An arginine on a loop between helices is the landmark of this site on a bacterial HTH-like domain-containing protein, and lysines and glutamates line the helices nearby. The binder is an antibody Fv. All structures and binding outcomes here come from computer prediction, not from measurement.

Target sequence: MTINELGTALGNLYHNAQEGEAVAMIHLFGIKYAKEIKEGRYNKKEIAKAAKMPESYGTEISKGVKLAQYVTVKEKIR

Starting binder: VH: QVQLQETGGGLVQPGASMKLSCKASGFTYTVGSMYWVRQRPGQGLEWVAWIYLSNGNTDYNDKVKGRATITRDTSSNTAYLQMSSLTSEDTAVYYCARSEGFEAYWGQGTTVTVSS VL: DIVLTQTPLTLPVSPGQRATISCRASQSLDFDDDENFQWYQQKPGQPPKLLVYWGSVLASGVPARFSGSGSGTDFTLTIHPVEPEDFATYFCQQDVQFPFTFGGGTKLEIK

Backbone model:
Amino acid sequence: MTINELGTALGNLYHNAQEGEAVAMIHLFGIKYAKEIKEGRYNKKEIAKAAKMPESYGTEISKGVKLAQYVTVKEKIR
Amino acid sequence: QVQLQETGGGLVQPGASMKLSCKASGFTYTVGSMYWVRQRPGQGLEWVAWIYLSNGNTDYNDKVKGRATITRDTSSNTAYLQMSSLTSEDTAVYYCARSEGFEAYWGQGTTVTVSS
Amino acid sequence: DIVLTQTPLTLPVSPGQRATISCRASQSLDFDDDENFQWYQQKPGQPPKLLVYWGSVLASGVPARFSGSGSGTDFTLTIHPVEPEDFATYFCQQDVQFPFTFGGGTKLEIK
Repeated sequence: MTINELGTALGNLYHNAQEGEAVAMIHLFGIKYAKEIKEGRYNKKEIAKAAKMPESYGTEISKGVKLAQYVTVKEKIR
Repeated sequence: QVQLQETGGGLVQPGASMKLSCKASGFTYTVGSMYWVRQRPGQGLEWVAWIYLSNGNTDYNDKVKGRATITRDTSSNTAYLQMSSLTSEDTAVYYCARSEGFEAYWGQGTTVTVSS
Repeated sequence: DIVLTQTPLTLPVSPGQRATISCRASQSLDFDDDENFQWYQQKPGQPPKLLVYWGSVLASGVPARFSGSGSGTDFTLTIHPVEPEDFATYFCQQDVQFPFTFGGGTKLEIK
């Protein structure tokens, strides 16, 4: 995946989040794409920028990536 | 069970080229990286090259940059390392490694000896 | 390049004792809120084996007697109690930036 594809995936989760769930969707993104982010060596701040979000949300992506060692994402029906 | 097998080592003359292969077997990968790491006799570990399997992005140790090329064949889960202008400093056991998220796999290594 | 300095170079211990191995980085390994730091074990004639990633997380199948700690520039591997199969060489490694680099190694020897 490219950084723009990752940014699109993040943006879709964040901007379509239900009220009060926006940060949780950033964490969900980090869990879902943890392997891609780690192995592709993507800068998480640059992913946030590609999603048209403040780069400070790179910290929330990192929290999701770390959670991926403990949890997996359920199949999501949208 | 994941296995990595390096081939292509052996005795080479100074100034010659080599091509090493690293074939992965044992399961289907969805994302990951392949690495070449070498170890000179009685010495520590030295990273040589990296390739990201999804898009083919690469990077190299400065000691081999310009004379090394890492490539991949995604259909066979095989990575290659080609190096030219070999010197005695390139004599080492060459390991391939695969990283896939939180898992890391290493081959048994192939020995390259550059005789002077 | 990031230089990793391991101490000690050789560590004699008896089985049952605690072994402590240190690794100091020439610059912080904290990047994007991750610790980009691993420990590897290598026995003669074998490839390296991942023990710890992200500074402190045990790799799959690694016994709980191994423990990684530290952040930033200072990292520690602790083995307690040392078992006979633990006598090997240990390498620290950073993957925060290219080129990836390894420490010089610490040989854990029977006392």

Numbering is sequential along each chain. H: and L: mark the binder's heavy and light chains, and residues without a prefix belong to the target.

At the start, the arginine, R41, lies against H:W50, L:F98 and L:F100. The heavy chain hydrogen-bonds to E39, while aspartates in CDR-L1 face K44 and K66. Each design is built on the running best, initially the starting binder, and compared with it.

## Design 1: H:F102Y

Does H:F102Y hurt binding? Yes, it is predicted to. H:F102, in CDR-H3, rests against A68 and Q69, but the tyrosine version cannot be placed reliably on the target. The added hydroxyl may fit poorly against this helix, though there are no new contacts to confirm that. The change is dropped.

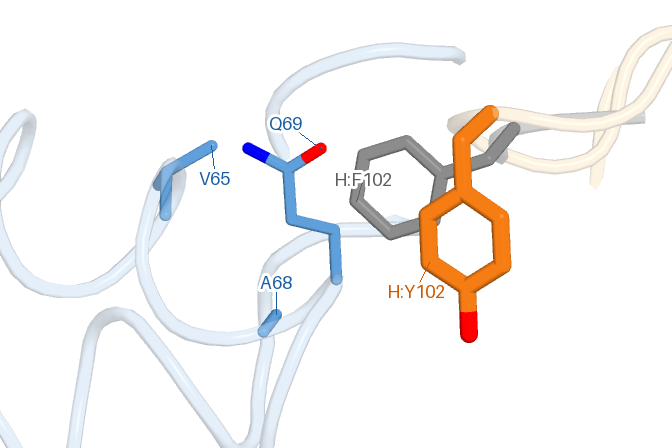
H:F102Y near V65, A68 and Q69, with the old side chain gray, the new one orange and target residues blue. In every panel, a dashed line is a polar contact in that particular model; only those that persist from model to model count as bonds in the text.

## Design 2: H:Y52W+L:Y53K

What consequence does H:Y52W+L:Y53K have for binding? Predicted binding becomes weaker. H:Y52, in CDR-H2, hydrogen-bonds to E36 and lies against E39, G40 and Y42, while the framework residue L:Y53 only grazes Q69. With both replaced, no dependable arrangement of the complex emerges. Either the larger ring or the new charge could be responsible, and neither is kept.

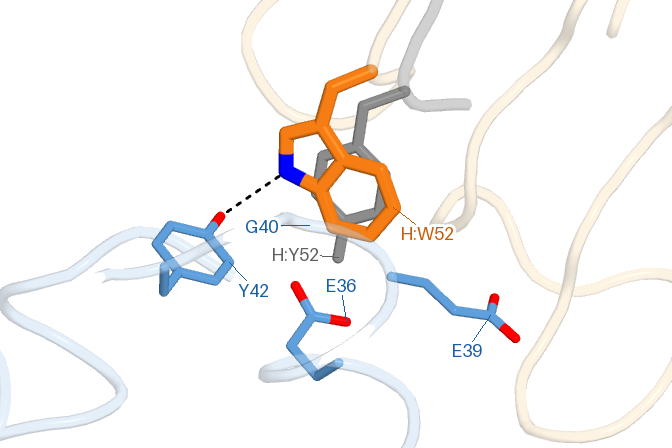
H:Y52W with E36, E39, G40 and Y42.

## Design 3: H:V31I+H:G32A

Does H:V31I+H:G32A favour binding or disfavour it? It strongly favours it, according to the prediction. In CDR-H1, H:I31 leans on K35 and E36 as the valine did, and H:A32, like the glycine, only brushes E39.

These unchanged contacts do not explain the gain. Isoleucine may cover more of the target's side-chain carbons, and alanine may stiffen the loop, but their effects cannot be separated. This design becomes the running best.

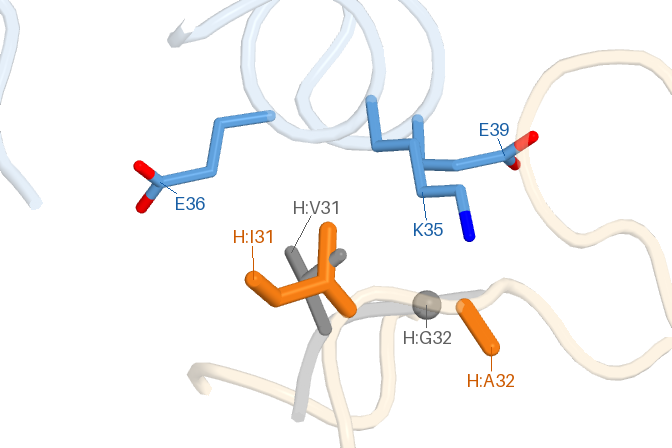
H:V31I+H:G32A with K35, E36 and E39.

## Design 4: L:F31Y

Is complex formation favoured or disfavoured by L:F31Y? It is predicted to be favoured. The phenylalanine in CDR-L1 hardly reaches N43, whereas tyrosine forms a hydrogen bond with it. Asparagine is a good partner for a hydroxyl, so this bond plausibly accounts for the improvement. The change joins the running best.

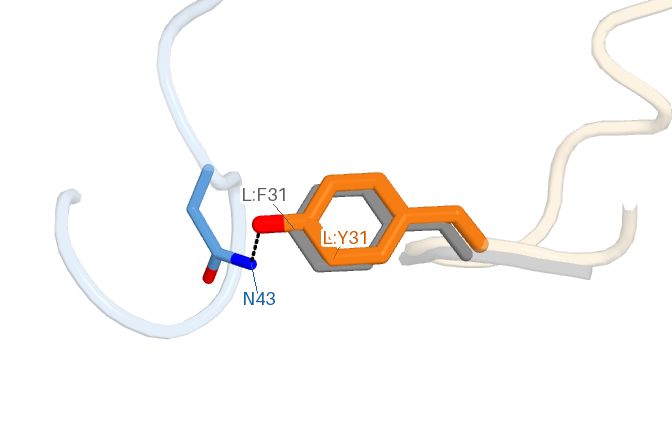
L:F31Y beside N43.

## Design 5: L:D30F

Is the L:D30F variant expected to keep, gain or lose binding? It is expected to gain. Neither aspartate nor phenylalanine at this CDR-L1 position makes lasting contact with the target, but nearby L:D33 gains a hydrogen bond to S62. The benefit may therefore be indirect, perhaps through the shape of this acidic loop. The change is carried forward.

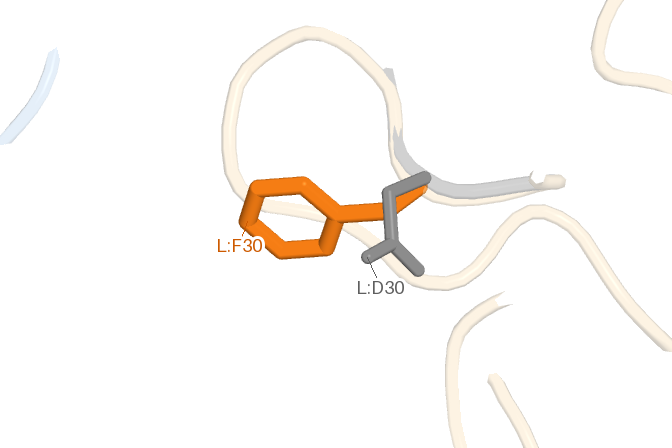
L:D30F, with no target residue near enough to be drawn.

## Design 6: L:D32N

After L:D32N, does the binder hold the target more or less avidly? Apparently neither, as predicted binding is about the same. L:D32 lies along N43 and K44, with backbone hydrogen bonds and a salt bridge to K44. Asparagine loses the salt bridge, keeps the rest and adds a hydrogen bond to the backbone of Y42. The charge thus seems dispensable when hydrogen bonding is preserved. The running best retains aspartate.

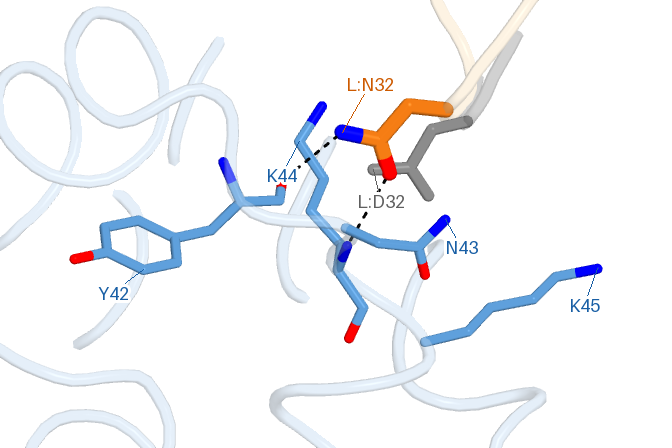
L:D32N with Y42, N43, K44 and K45.

## Design 7: H:Y52L

Does H:Y52L hurt binding? Yes, severely, in the prediction. In the running best, H:Y52 covers E39 and G40, but leucine reaches only E39. Neighbouring contacts shift too: H:I31 trades K35 for E39, and H:G101 loses its backbone hydrogen bond to K38.

A flat ring probably suits the surface at a glycine better than a branched side chain does, although design 2 hints that not just any ring will serve. Tyrosine stays.

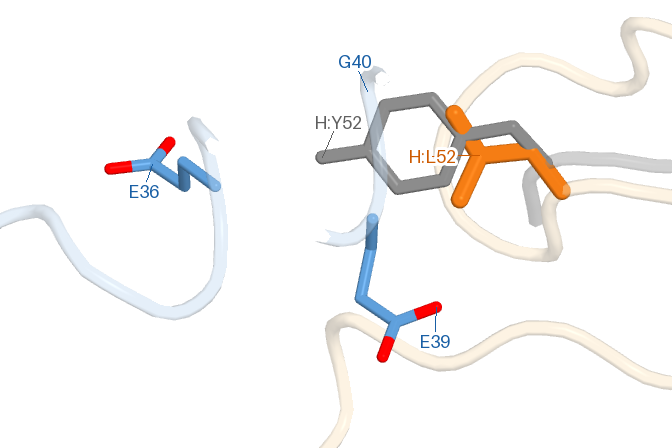
H:Y52L with E36, E39 and G40.

## Design 8: H:G101L+L:D32N

What consequence does H:G101L+L:D32N have for binding? Essentially none is predicted. In CDR-H3, H:L101 keeps the glycine's backbone hydrogen bonds to K38 and E39 and adds contact with A34, K35 and K38. However, H:F102 and L:W54 come away from K38, and L:Y53 no longer rests on Q69.

L:N32 behaves as in design 6, where it made little difference alone, so the leucine's gains and losses seem to cancel. Neither change is adopted.

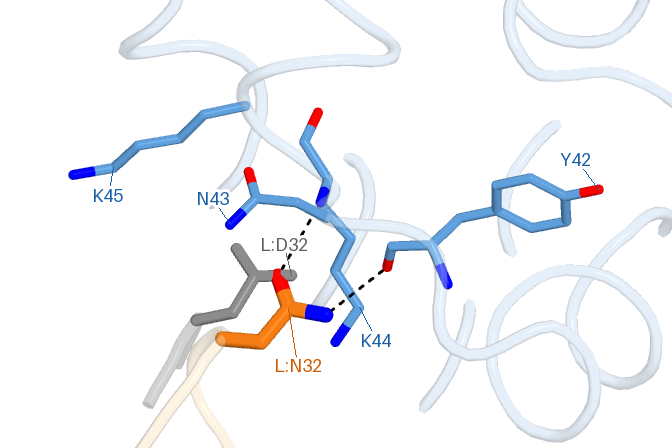
The L:D32N change with Y42, N43, K44 and K45.

## Design 9: H:F102M+L:V57L

Does H:F102M+L:V57L favour binding or disfavour it? The prediction is that it disfavours it. H:F102 spans K38, A68 and Q69, while methionine retains only K38. Position L:57, in CDR-L2, skims Q69 with either side chain. L:W54 also loses K38 and Q69, and L:Y53 stops pressing on Q69.

Alongside design 1, this suggests that the patch prefers an unsubstituted phenyl ring, though L:V57L may share the blame. Both changes are discarded.

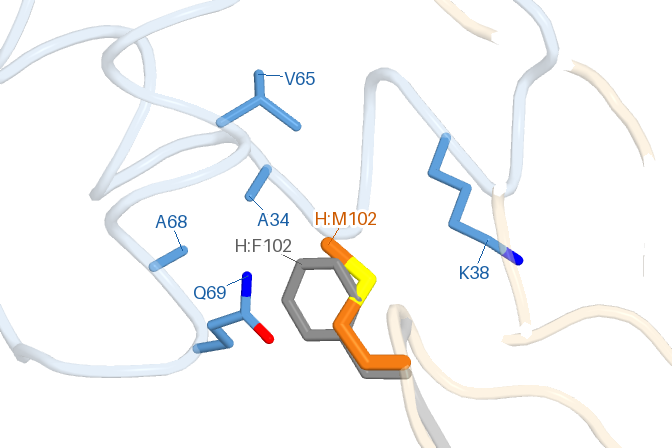
H:F102M with A34, K38, V65, A68 and Q69.

## Design 10: H:I31F

Is complex formation favoured or disfavoured by H:I31F? It is predicted to be heavily disfavoured. Isoleucine touches K35 and E36, but phenylalanine touches only E36. Farther off, L:W54 loses K38 and Q69, and L:Y53 no longer lies against Q69. The rigid ring may be too bulky here and tilt the binder. Isoleucine remains.

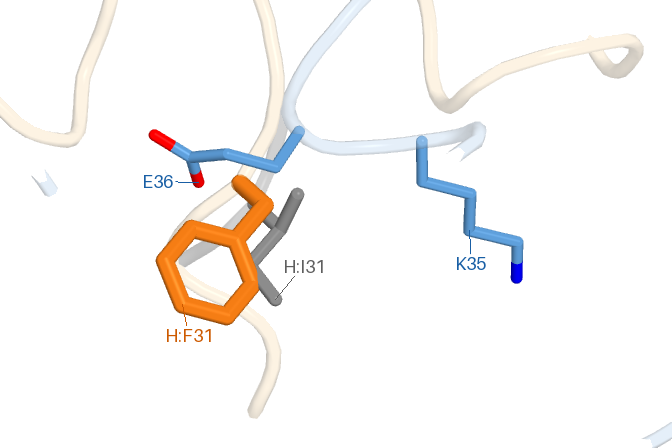
H:I31F with K35 and E36.

## Design 11: L:Y53F

Is the L:Y53F variant expected to keep, gain or lose binding? It is likely to keep it. In the running best, L:Y53 rests on Q69 and hydrogen-bonds to it, whereas phenylalanine makes only glancing contact. That hydrogen bond appears to contribute little, perhaps because water can satisfy the glutamine just as well. The running best is unchanged.

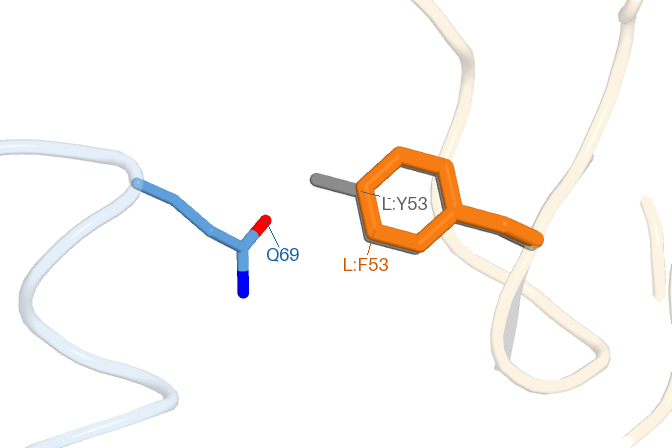
L:Y53F beside Q69.

## Design 12: H:Y52W+L:F100S

After H:Y52W+L:F100S, does the binder hold the target more or less avidly? Much less avidly, the prediction suggests. The changes enlarge the ring over E39 and G40 and remove a CDR-L3 ring that flanks R41. No trustworthy placement of the binder results.

This echoes design 2 and casts suspicion on tryptophan, but H:Y52W is not tested alone, and stripping cover from R41 could also be costly. The pair is set aside.

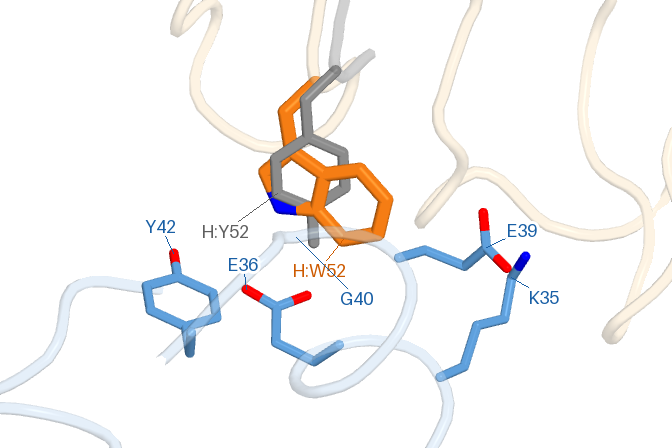
H:Y52W with K35, E36, E39, G40 and Y42.

## Design 13: H:I31Q+H:W50M

Does H:I31Q+H:W50M hurt binding? Yes, a large loss is predicted. Glutamine gives up the isoleucine's hold on K35 and E36, and methionine gives up the tryptophan's hold on R41. H:S33 and H:Y52 also lose E39.

L:D95 gains a salt bridge with R41 and L:V57 settles against Q69, but these apparently cannot offset the loosened heavy chain. The cost cannot be divided between the changes, and neither is retained.

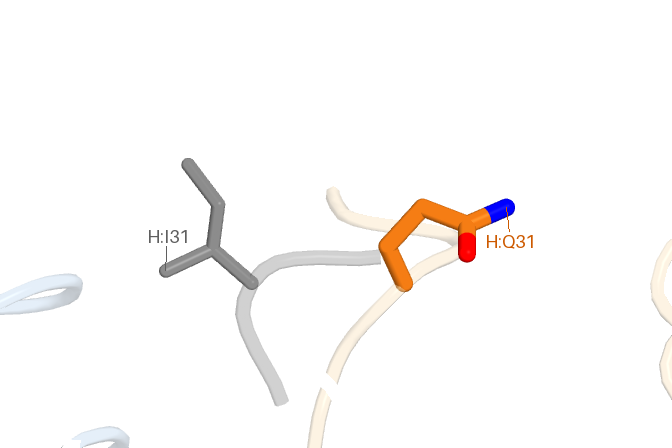
H:I31Q, with the old binder overlaid on the new pose and no target residue close enough to show.

## Design 14: H:Y35D

What consequence does H:Y35D have for binding? Little or none is expected. This CDR-H1 tyrosine is only just in reach of E39, and aspartate makes no consistent contact. H:S33 loses its hydrogen bond to the backbone of E39 without evident cost. The position seems peripheral enough to accept even a negative charge. The running best keeps tyrosine.

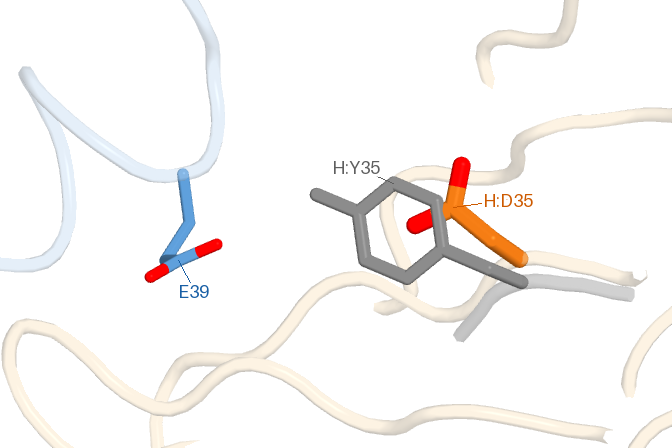
H:Y35D near E39.

## Design 15: L:D34Y

Does L:D34Y favour binding or disfavour it? It sharply disfavours predicted binding. L:D34, in CDR-L1, forms salt bridges with K44 and K66, whereas tyrosine merely lies against K66. Backbone hydrogen bonds from L:D32 to K44 and from L:V96 to R41 also disappear.

A compact acid between the lysines probably anchors the loop, although the tyrosine's bulk may add to the damage. The change is rejected.

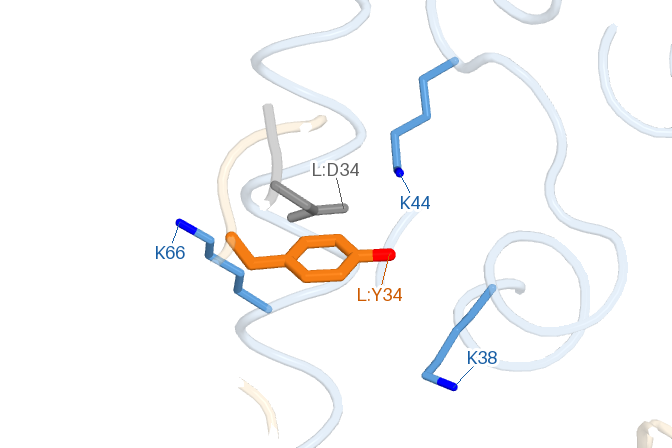
L:D34Y with K38, K44 and K66.

## Design 16: L:Y53K

Is complex formation favoured or disfavoured by L:Y53K? It is strongly disfavoured in the prediction. Lysine loses the tyrosine's hydrogen bond and close contact with Q69. L:D34 switches from K66 to K38, L:W54 leaves V65, and H:G101 loses its bond to K38, though H:Y52 regains one to E36.

Phenylalanine also loosens the contact with Q69 yet is tolerated, so the likelier cause is the missing ring or a positive charge facing a lysine-rich surface. This change may also have contributed in design 2. It is not kept.

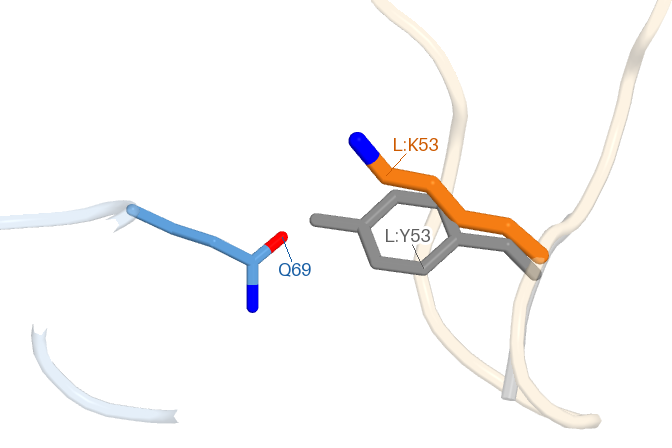
L:Y53K beside Q69.

## Design 17: L:F98Y

Is the L:F98Y variant expected to keep, gain or lose binding? It is expected to lose a great deal. Both rings sit against R41 from CDR-L3, so the local contact does not explain the drop. Elsewhere, H:G101 loses its backbone hydrogen bonds to K38 and E39, and L:Y53 loses its bond to Q69, while H:I31, H:S33 and H:F102 pick up new contacts. The hydroxyl may nudge the whole binder into a poorer position. Phenylalanine stays.

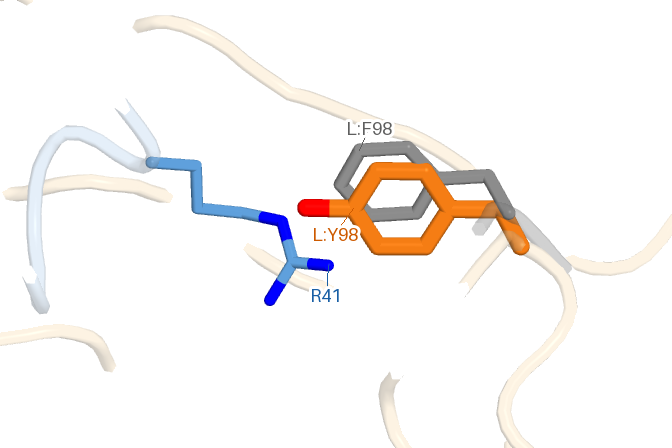
L:F98Y beside R41.

## What this target wants

The best design overall is design 5, which carries H:V31I+H:G32A+L:D30F+L:F31Y. It is predicted to bind far better than the starting binder, with a confidently modelled interface.

Final binder: VH: QVQLQETGGGLVQPGASMKLSCKASGFTYTIASMYWVRQRPGQGLEWVAWIYLSNGNTDYNDKVKGRATITRDTSSNTAYLQMSSLTSEDTAVYYCARSEGFEAYWGQGTTVTVSS VL: DIVLTQTPLTLPVSPGQRATISCRASQSLFYDDDENFQWYQQKPGQPPKLLVYWGSVLASGVPARFSGSGSGTDFTLTIHPVEPEDFATYFCQQDVQFPFTFGGGTKLEIK

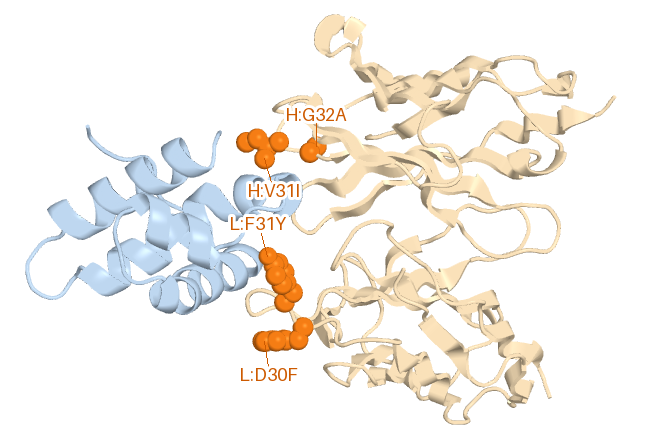
The whole final complex, with the target pale blue, the binder pale orange and side chains that differ from the start as orange spheres.

The predictions favour aromatic cover for R41 from H:W50, L:F98 and L:F100, though only L:F98 is tested alone. Around E39, they favour keeping the hydrogen bonds from H:S33, H:S99 and the H:G101 backbone, with tyrosine at H:52 lying over G40. Isoleucine at H:31, paired with alanine at H:32, suits the helix bearing K35 and E36, and phenylalanine at H:102 suits K38, A68 and Q69.

In the light chain, the predictions favour aspartate at L:34 between K44 and K66, tyrosine at L:31 for N43, and phenylalanine at L:30, which seems to act indirectly. L:32 accepts aspartate or asparagine, and L:53 accepts tyrosine or phenylalanine next to L:W54, which lies along the helix from V65 to Q69.

They weigh against a hydroxyl on H:F102 or L:F98, phenylalanine at H:31, leucine and possibly tryptophan at H:52, tyrosine at L:34, and lysine at L:53.